# Reading the interface of a nanobody on a protein adenylyltransferase

The surface in question is a shallow, mostly greasy patch on a protein adenylyltransferase, or possibly on one domain of it; such enzymes attach AMP to other proteins. A helix offers L56, L57, T58, M61, H65 and E68, the loop before it adds Q52, P53, V54 and G55, and L21 and Y22 sit to one side.

Target sequence: MITLEDARRVIREHFDELRKLYGVKDIEIFGSYARNEQRTDSDLDLLVEFEQPVGLLTISMLQVHLSELLGVEVDVVPKNSLRKELWDEVSREAVKV

The binder is a nanobody, which meets this patch through its three CDR loops. Numbering runs sequentially along each chain.

Starting binder: QVQLQESGGGLVQAGGSLRVSCAASGRTSSIDITAWFRQAPGKEREFLAAMTRLGYTGYGDSVRGRFTISRDYAKNSVDLQLDGLRPEDTAVYYCAAESYITVGGVPTVAYYWGQGTQVTVSS

Modelled complex:
């Protein structure tokens, strides 16, 4: 089980690669990892802004790539897909990578 | 704009191997991801593997270690090597591509699918 700071460090170390491969512009962590409430089976929830529109294959490949780097299951939510009802909650807890 | 054509399907005995190929034509420089899926009768379409433009690959859990995605530069295709085949691998295998394009000045994500190639694994 990794910590929030471990996840931030590894993602930062690979950020240029993620930008080149997937068009990633910005990444924030939310959910249980952002609250330090994660369990061994918790997904790492990421809010991702992209430089241009992306589809499901790009999102899936990004999830696979990050899961392999971090050794945990990663769930990617495109920032422009976040439901309006969740904006306040996610914004309060999200931590910049 | 992009046309995808699968080839290489056929009948093979259990334990055997087969290579399916996905040839792309048209505006292929717009393709960001090429992926392989399959669909057996009565089942939902299942993700198998994908490759990014720069060669990063990912695999579905059910085929990890048995299937290998690769690019064949001589044929200009994205291929899926199917090893250790079992009867439950019987399905139509589909190639798909995801592209970033502009339609009427508006950035858009487009999906392209091939017609599929049948793979049948006998016991």
């Amino acid at each position: 089980m990794i910590t929030l700071e471990d996840a931030r460090r590894v993602i930062r170390e690979h950020f240029d690669e993620l930008r080149k491969l997937y068009g990633v512009k910005d990444i924030e962590i939310f959910g249980s990892y952002a609250r330090n409430e994660q369990r061994t089976d918790s997904d790492l929830d990421l809010l991702v802004e992209f430089e241009q529109p992306v589809g499901l294959l790009t999102i899936s490949m990004l999830q696979v790539h990050l899961s392999e780097l971090l050794g945990v299951e990663v769930d990617v939510v495109p920032k422009n897909s976040l439901r309006k009802e969740l904006w306040d909650e996610v914004s309060r807890e999200a931590v910049k990578v | 704009q992009v046309q995808l054509q699968e080839s290489g399907g056929g009948l093979v005995q259990a334990g055997g191997s087969l290579r399916v190929s996905c040839a792309a034509s048209g505006r292929t420089s717009s393709i960001d991801i090429t992926a392989w899926f399959r669909q057996a009768p009565g089942k939902e379409r299942e993700f198998l593997a994908a490759m990014t433009r720069l060669g990063y690959t990912g695999y579905g859990d059910s085929v990890r270690g048995r299937f290998t995605i690769s690019r064949d530069y001589a044929k200009n295709s994205v291929d899926l090597q199917l090893d250790g085949l079992r009867p439950e691998d019987t399905a139509v295998y589909y190639c798909a591509a995801e592209s970033y394009i502009t339609v009427g000045g508006v950035p858009t994500v487009a999906y392209y699918w091939g017609q599929g190639t049948q793979v049948t694994v006998s016991s």

In the starting model, binder I33 and Y56 lie against the helix, E98 hydrogen-bonds to the start of it, and Y100, P107 and V109 cover the loop. Everything here is computed: the structures are models, and a score from a structure predictor, not a laboratory assay, decides each outcome. Each variant is compared with the incumbent, the best design so far.

## 1. Positions 33 and 56

If I changes to L at position 33 (CDR1) and Y to I at position 56 (CDR2), the predicted verdict for binding is impairment. In the incumbent, I33 rests on target L57, T58 and M61, while Y56 covers M61 and H65 and hydrogen-bonds to E68. The variant yields no trustworthy pose, so its new contacts are unknown. One likely cost is that isoleucine has no polar group to offer E68. The starting design stays the incumbent.

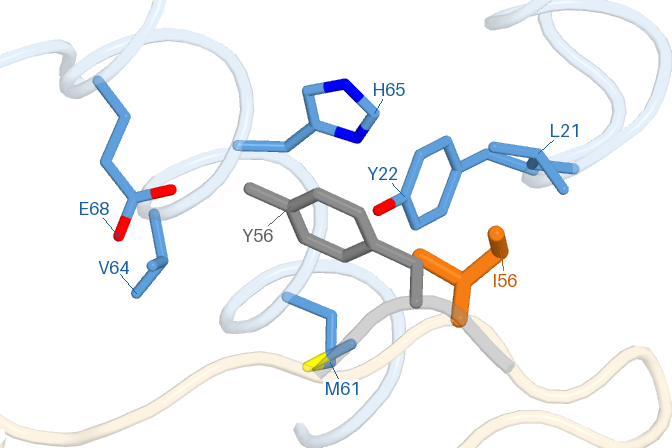
Close-up of Y to I at position 56, with the old side chain in gray, the new one in orange and target residues including M61, H65 and E68 in blue. The close-ups each come from a single predicted structure, whose polar contacts are dashed; some don't hold up in repeat predictions, and the text doesn't count them.

## 2. Positions 33, 50 and 52

For binding to the target, the combination of I to E at position 33, A to D at position 50 and T to W at position 52 is predicted to be very harmful. The incumbent's I33 lies on L57, T58 and M61, A50 (CDR2) on M61, and T52 (CDR2) on Y22. The variant again has no reliable pose. A plausible reason is that two acids bring negative charge to a greasy part of the target; the share owed to tryptophan is unclear. None of the changes is kept.

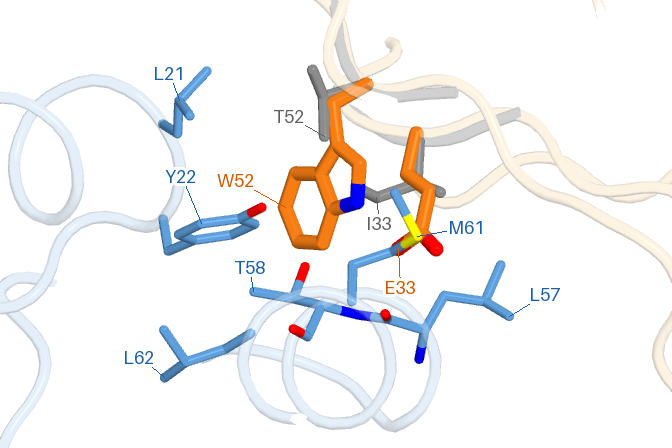
Close-up of I to E at position 33 and T to W at position 52, laid onto the earlier design's pose, near target Y22, L57, T58 and M61.

## 3. Positions 33 and 109

Changing I to V at position 33 and V to I at position 109 (CDR3) leaves the binder's predicted hold on the target tighter than the incumbent's. V33 still covers L57 and T58 but gives up M61, which binder T52 now reaches. I109 touches the same P53, V54 and G55 as before. Both side chains remain greasy, as this surface seems to suit, but the contacts don't show which change helps. Both carry forward in the new incumbent.

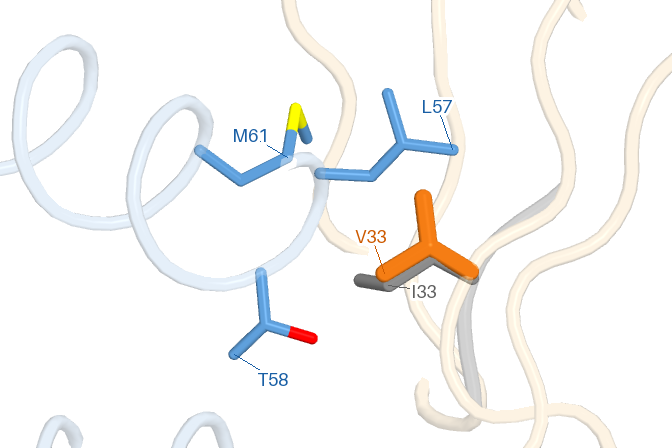
Close-up of I to V at position 33, beside target L57, T58 and M61.

## 4. Positions 56, 100 and 107

The variant with Y to R at position 56, Y to H at position 100 and P to L at position 107 is predicted to associate more readily with the target than the incumbent does. R56 trades Y56's hydrogen bond to E68 for a salt bridge, and also hydrogen-bonds to H65. In CDR3, H100 keeps Q52 and adds a hydrogen bond to the backbone of P53, while L107 settles on Q52 and P53, where proline made only marginal contact. Opposite charges at R56 and E68 probably help, though the three effects can't be separated. All three changes are adopted.

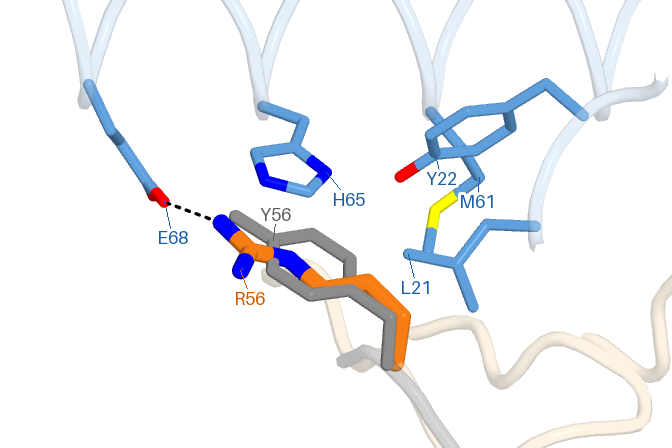
Close-up of Y to R at position 56, near target M61, H65 and E68.

## 5. Positions 54 and 55

With L to Y at position 54 and G to N at position 55, both in CDR2, the variant's predicted binding outperforms the incumbent's. Y54 lies on target L21, just as L54 did. N55, like the glycine before it, has no steady contact with the target, and binder A50 loses its touch on M61. The listed contacts therefore don't explain the gain. Both changes join the incumbent.

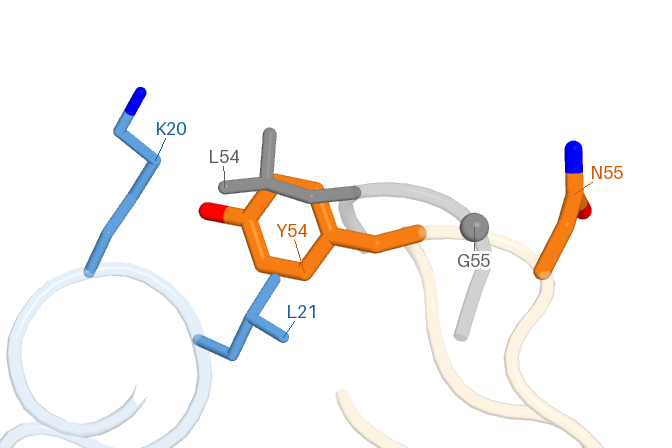
Close-up of L to Y at position 54 and G to N at position 55, near target K20 and L21.

## 6. Positions 32, 54 and 109

If D becomes L at position 32 (CDR1), Y becomes D at position 54 and I becomes L at position 109, the predicted verdict is severe impairment. L32 only grazes T58, as D32 did. D54 still reaches L21 but now sits close to target E17, and L109 keeps P53 and V54 while losing G55. Several contacts appear elsewhere, including one from V33 to M61, yet they don't rescue the variant. Repulsion between the acids at D54 and E17 is a likely contributor. The incumbent is unchanged.

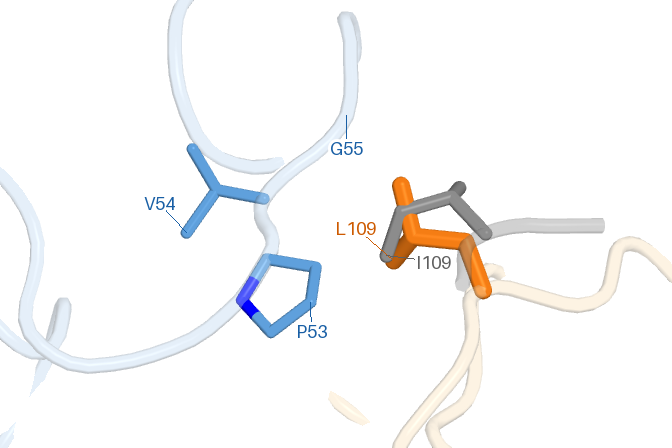
Close-up of I to L at position 109, against target P53, V54 and G55.

## 7. Positions 32, 52 and 58

For binding to the target, D to L at position 32, T to N at position 52 and G to S at position 58 are together predicted to be beneficial. L32 lightly brushes P53, V54 and T58. N52 stays on M61 and gains a hydrogen bond to the backbone of L21, and S58 (CDR2) rests on M61, which G58 merely grazed. V33 and R56 also reach M61, and E98 bonds to the backbone of G55. Asparagine's polar side chain plausibly helps, but no single change can claim the gain. All three are kept.

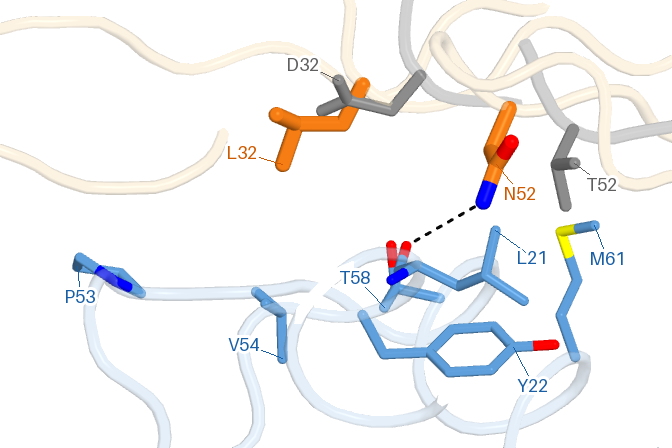
Close-up of T to N at position 52 and D to L at position 32, near target L21, P53, T58 and M61.

## 8. Positions 32 and 111

Changing L to I at position 32 and Y to V at position 111 (CDR3) leaves the binder's predicted hold looser than the incumbent's. Y111 hydrogen-bonds to the backbone of L56 and covers L57; V111 has no steady contact. I32 only skims P53. E98 also loses its hydrogen bonds to G55 and T58, while F37 and A50 pick up greasy contacts. Valine's side chain cannot hydrogen-bond, which probably matters here. Neither change is kept.

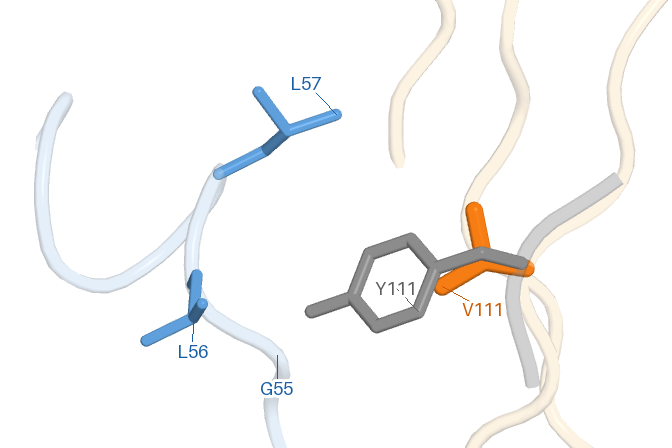
Close-up of Y to V at position 111, beside target G55, L56 and L57.

## 9. Positions 98 and 111

The variant with E to L at position 98 (CDR3) and Y to L at position 111 is predicted to associate far less readily with the target than the incumbent. E98 normally hydrogen-bonds to the backbone of G55, L56, L57 and T58, and to T58's side chain; Y111 adds its bond at L56. No dependable pose emerges for the variant. Leucine can form none of these side-chain hydrogen bonds, a likely reason for the large loss. The incumbent stands.

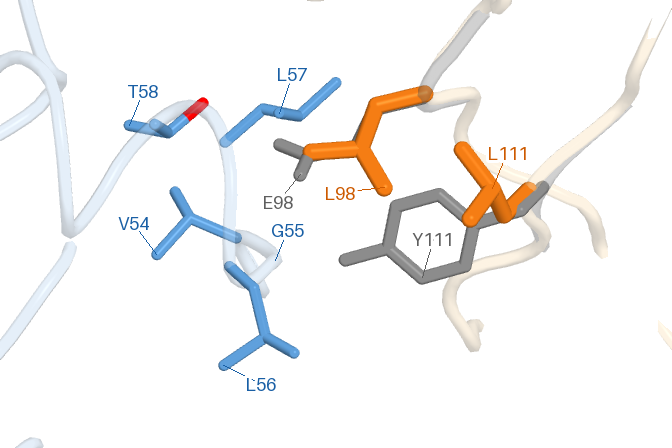
Close-up of E to L at position 98 and Y to L at position 111, laid onto the earlier design's pose, near target G55, L56, L57 and T58.

## 10. Positions 54 and 111

With Y to I at position 54 and Y to R at position 111, predicted binding falls far below the incumbent's. I54 still lies on L21. R111, however, has no steady contact, so the bond to L56 and the cover over L57 both vanish, and E98 loses its hydrogen bonds to T58. Arginine is polar but lacks tyrosine's aromatic ring, so polarity alone seems not to be enough at 111. Both tyrosines remain.

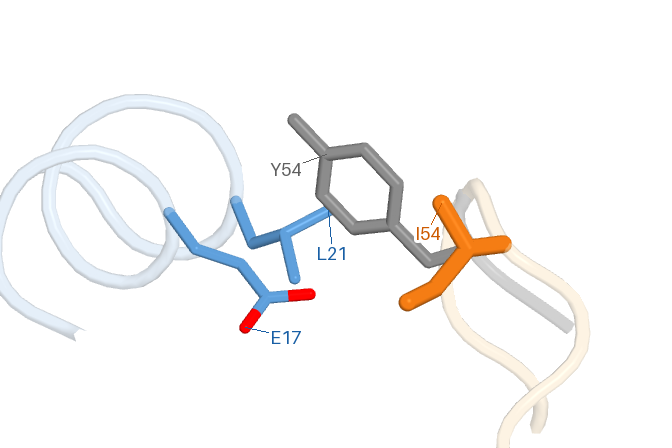
Close-up of Y to I at position 54, with the old binder laid onto the new pose, near target E17 and L21.

## 11. Positions 33 and 107

If V changes to A at position 33 and L to V at position 107, the predicted verdict is impairment. V33 spans L57, T58 and M61, but A33 keeps only L57. V107 holds P53 and drops Q52, and Y111 no longer covers L57. Both new side chains are smaller, which fits the lost contacts, although the two costs can't be divided. The incumbent keeps V33 and L107.

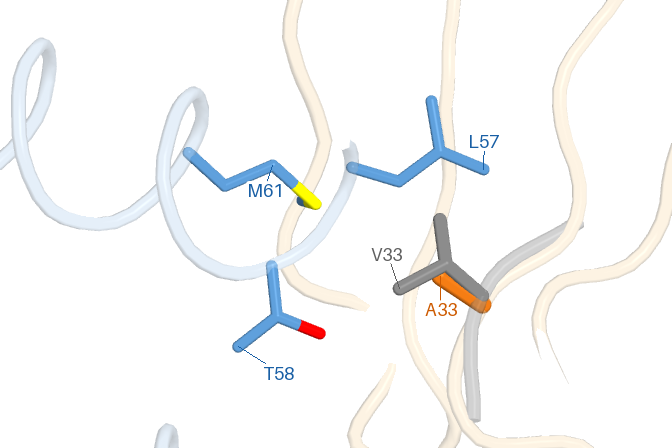
Close-up of V to A at position 33, beside target L57, T58 and M61.

## 12. Positions 54 and 107

For binding to the target, Y to F at position 54 together with L to F at position 107 is predicted to be harmful. Yet F54 still covers L21, F107 still covers Q52 and P53, and F37 and A50 even gain contacts with L57 and M61. The contacts don't account for the loss, and this pair alone can't say which phenylalanine is responsible. Neither is adopted.

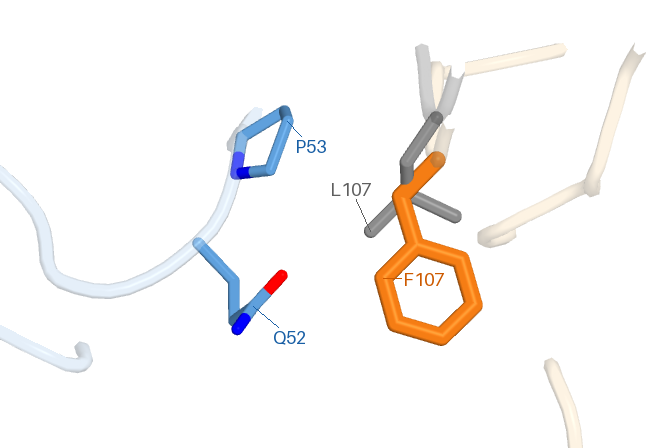
Close-up of L to F at position 107, against target Q52 and P53.

## 13. Positions 32, 33 and 57

Changing L to I at position 32, V to G at position 33 and T to K at position 57 (CDR2) leaves the predicted hold much looser than the incumbent's. G33 only grazes L57, abandoning T58 and M61. I32 and K57 make marginal contact, much like the residues they replace, and Y111 loses L57. Glycine has no side chain to fill the space valine occupied, the likeliest single reason. All three changes are dropped.

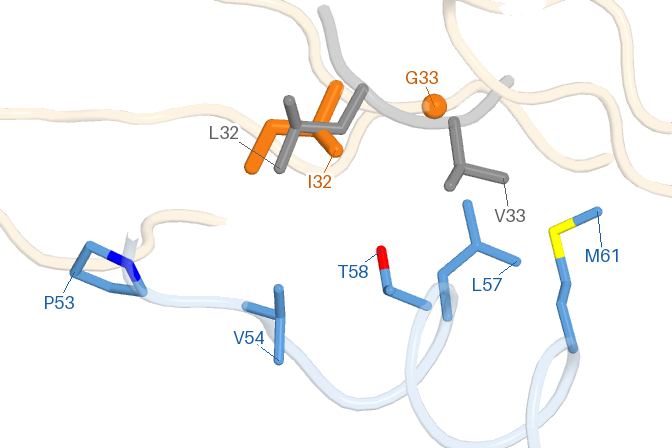
Close-up of V to G at position 33 and L to I at position 32, near target P53, L57, T58 and M61.

## 14. Positions 57 and 107

The variant with T to Y at position 57 and L to H at position 107 is predicted to associate less readily with the target than the incumbent. Y57 only skims M61, as T57 did. H107 keeps P53 but loses Q52. Elsewhere, S58 leaves M61 and H100 loses its hydrogen bond to the backbone of P53. Histidine is more polar than leucine, perhaps a poorer match for P53. The incumbent is unchanged.

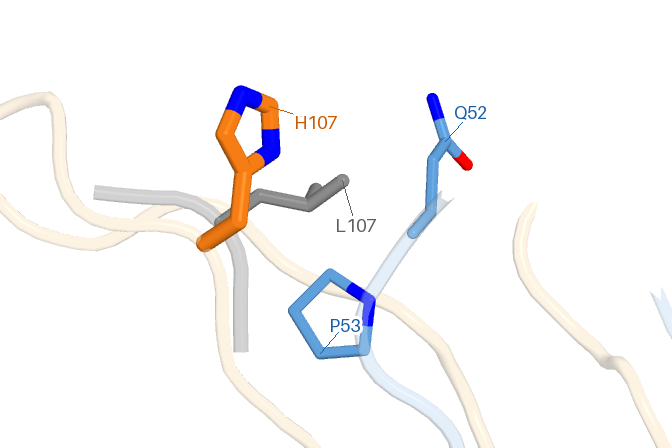
Close-up of L to H at position 107, against target Q52 and P53.

## 15. Positions 54 and 58

With Y to F at position 54 and S to G at position 58, the variant's predicted binding parallels the incumbent's. F54 covers L21 as Y54 does, while G58 merely grazes M61. Tyrosine's hydroxyl therefore seems dispensable, as does S58's contact, unless two effects cancel. This also hints that F107, rather than F54, was the costly half of the earlier phenylalanine pair. With no gain, the incumbent stays as it is.

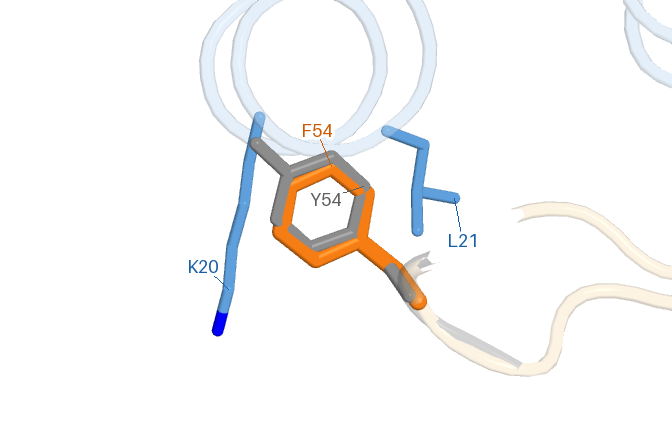
Close-up of Y to F at position 54, near target K20 and L21.

## 16. Positions 35 and 109

If A becomes Y at position 35 (CDR1) and I becomes V at position 109, the predicted verdict is severe impairment. Y35 makes firmer contact with L57 than A35 did, but V109 loses G55 and S58 loses M61. Tyrosine is far bulkier than alanine, so crowding is a possible cause, though the pairing leaves this unproven. Neither change is kept.

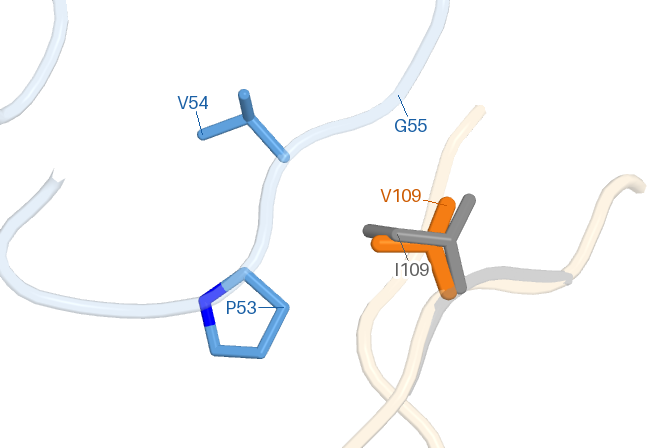
Close-up of I to V at position 109, against target P53, V54 and G55.

## The final design

The best design is the incumbent set by the variant with L32, N52 and S58. It is predicted to bind far better than the starting design.

Final binder: QVQLQESGGGLVQAGGSLRVSCAASGRTSSILVTAWFRQAPGKEREFLAAMNRYNRTSYGDSVRGRFTISRDYAKNSVDLQLDGLRPEDTAVYYCAAESHITVGGVLTIAYYWGQGTQVTVSS

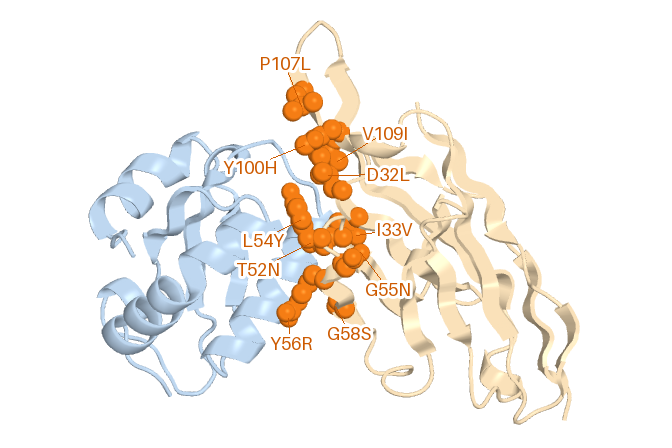
The whole final complex, with the target in pale blue, the binder in pale orange and the side chains that differ from the start as orange spheres.

## What this target wants from a binder

Along the helix, the predictions favor a mid-sized greasy side chain at 33: valine holds L57, T58 and M61, while alanine, glycine and glutamate all appear in losing variants. At 56, arginine suits H65 and E68. The helix start seems to want E98 and Y111 together; every replacement tried at 111 accompanies a loss, and E98 was replaced only alongside it.

Over the loop, the predictions favor isoleucine at 109 and leucine at 107, with H100 beside them, though these residues were always tested in company. Near L21, an aromatic residue at 54 looks sound, and N52 adds a backbone hydrogen bond.

What to avoid, as far as the predictions show, is acid against the greasy patch or near E17, and probably bulk at 35. Contact lists alone are an imperfect guide: some variants keep their contacts and still lose.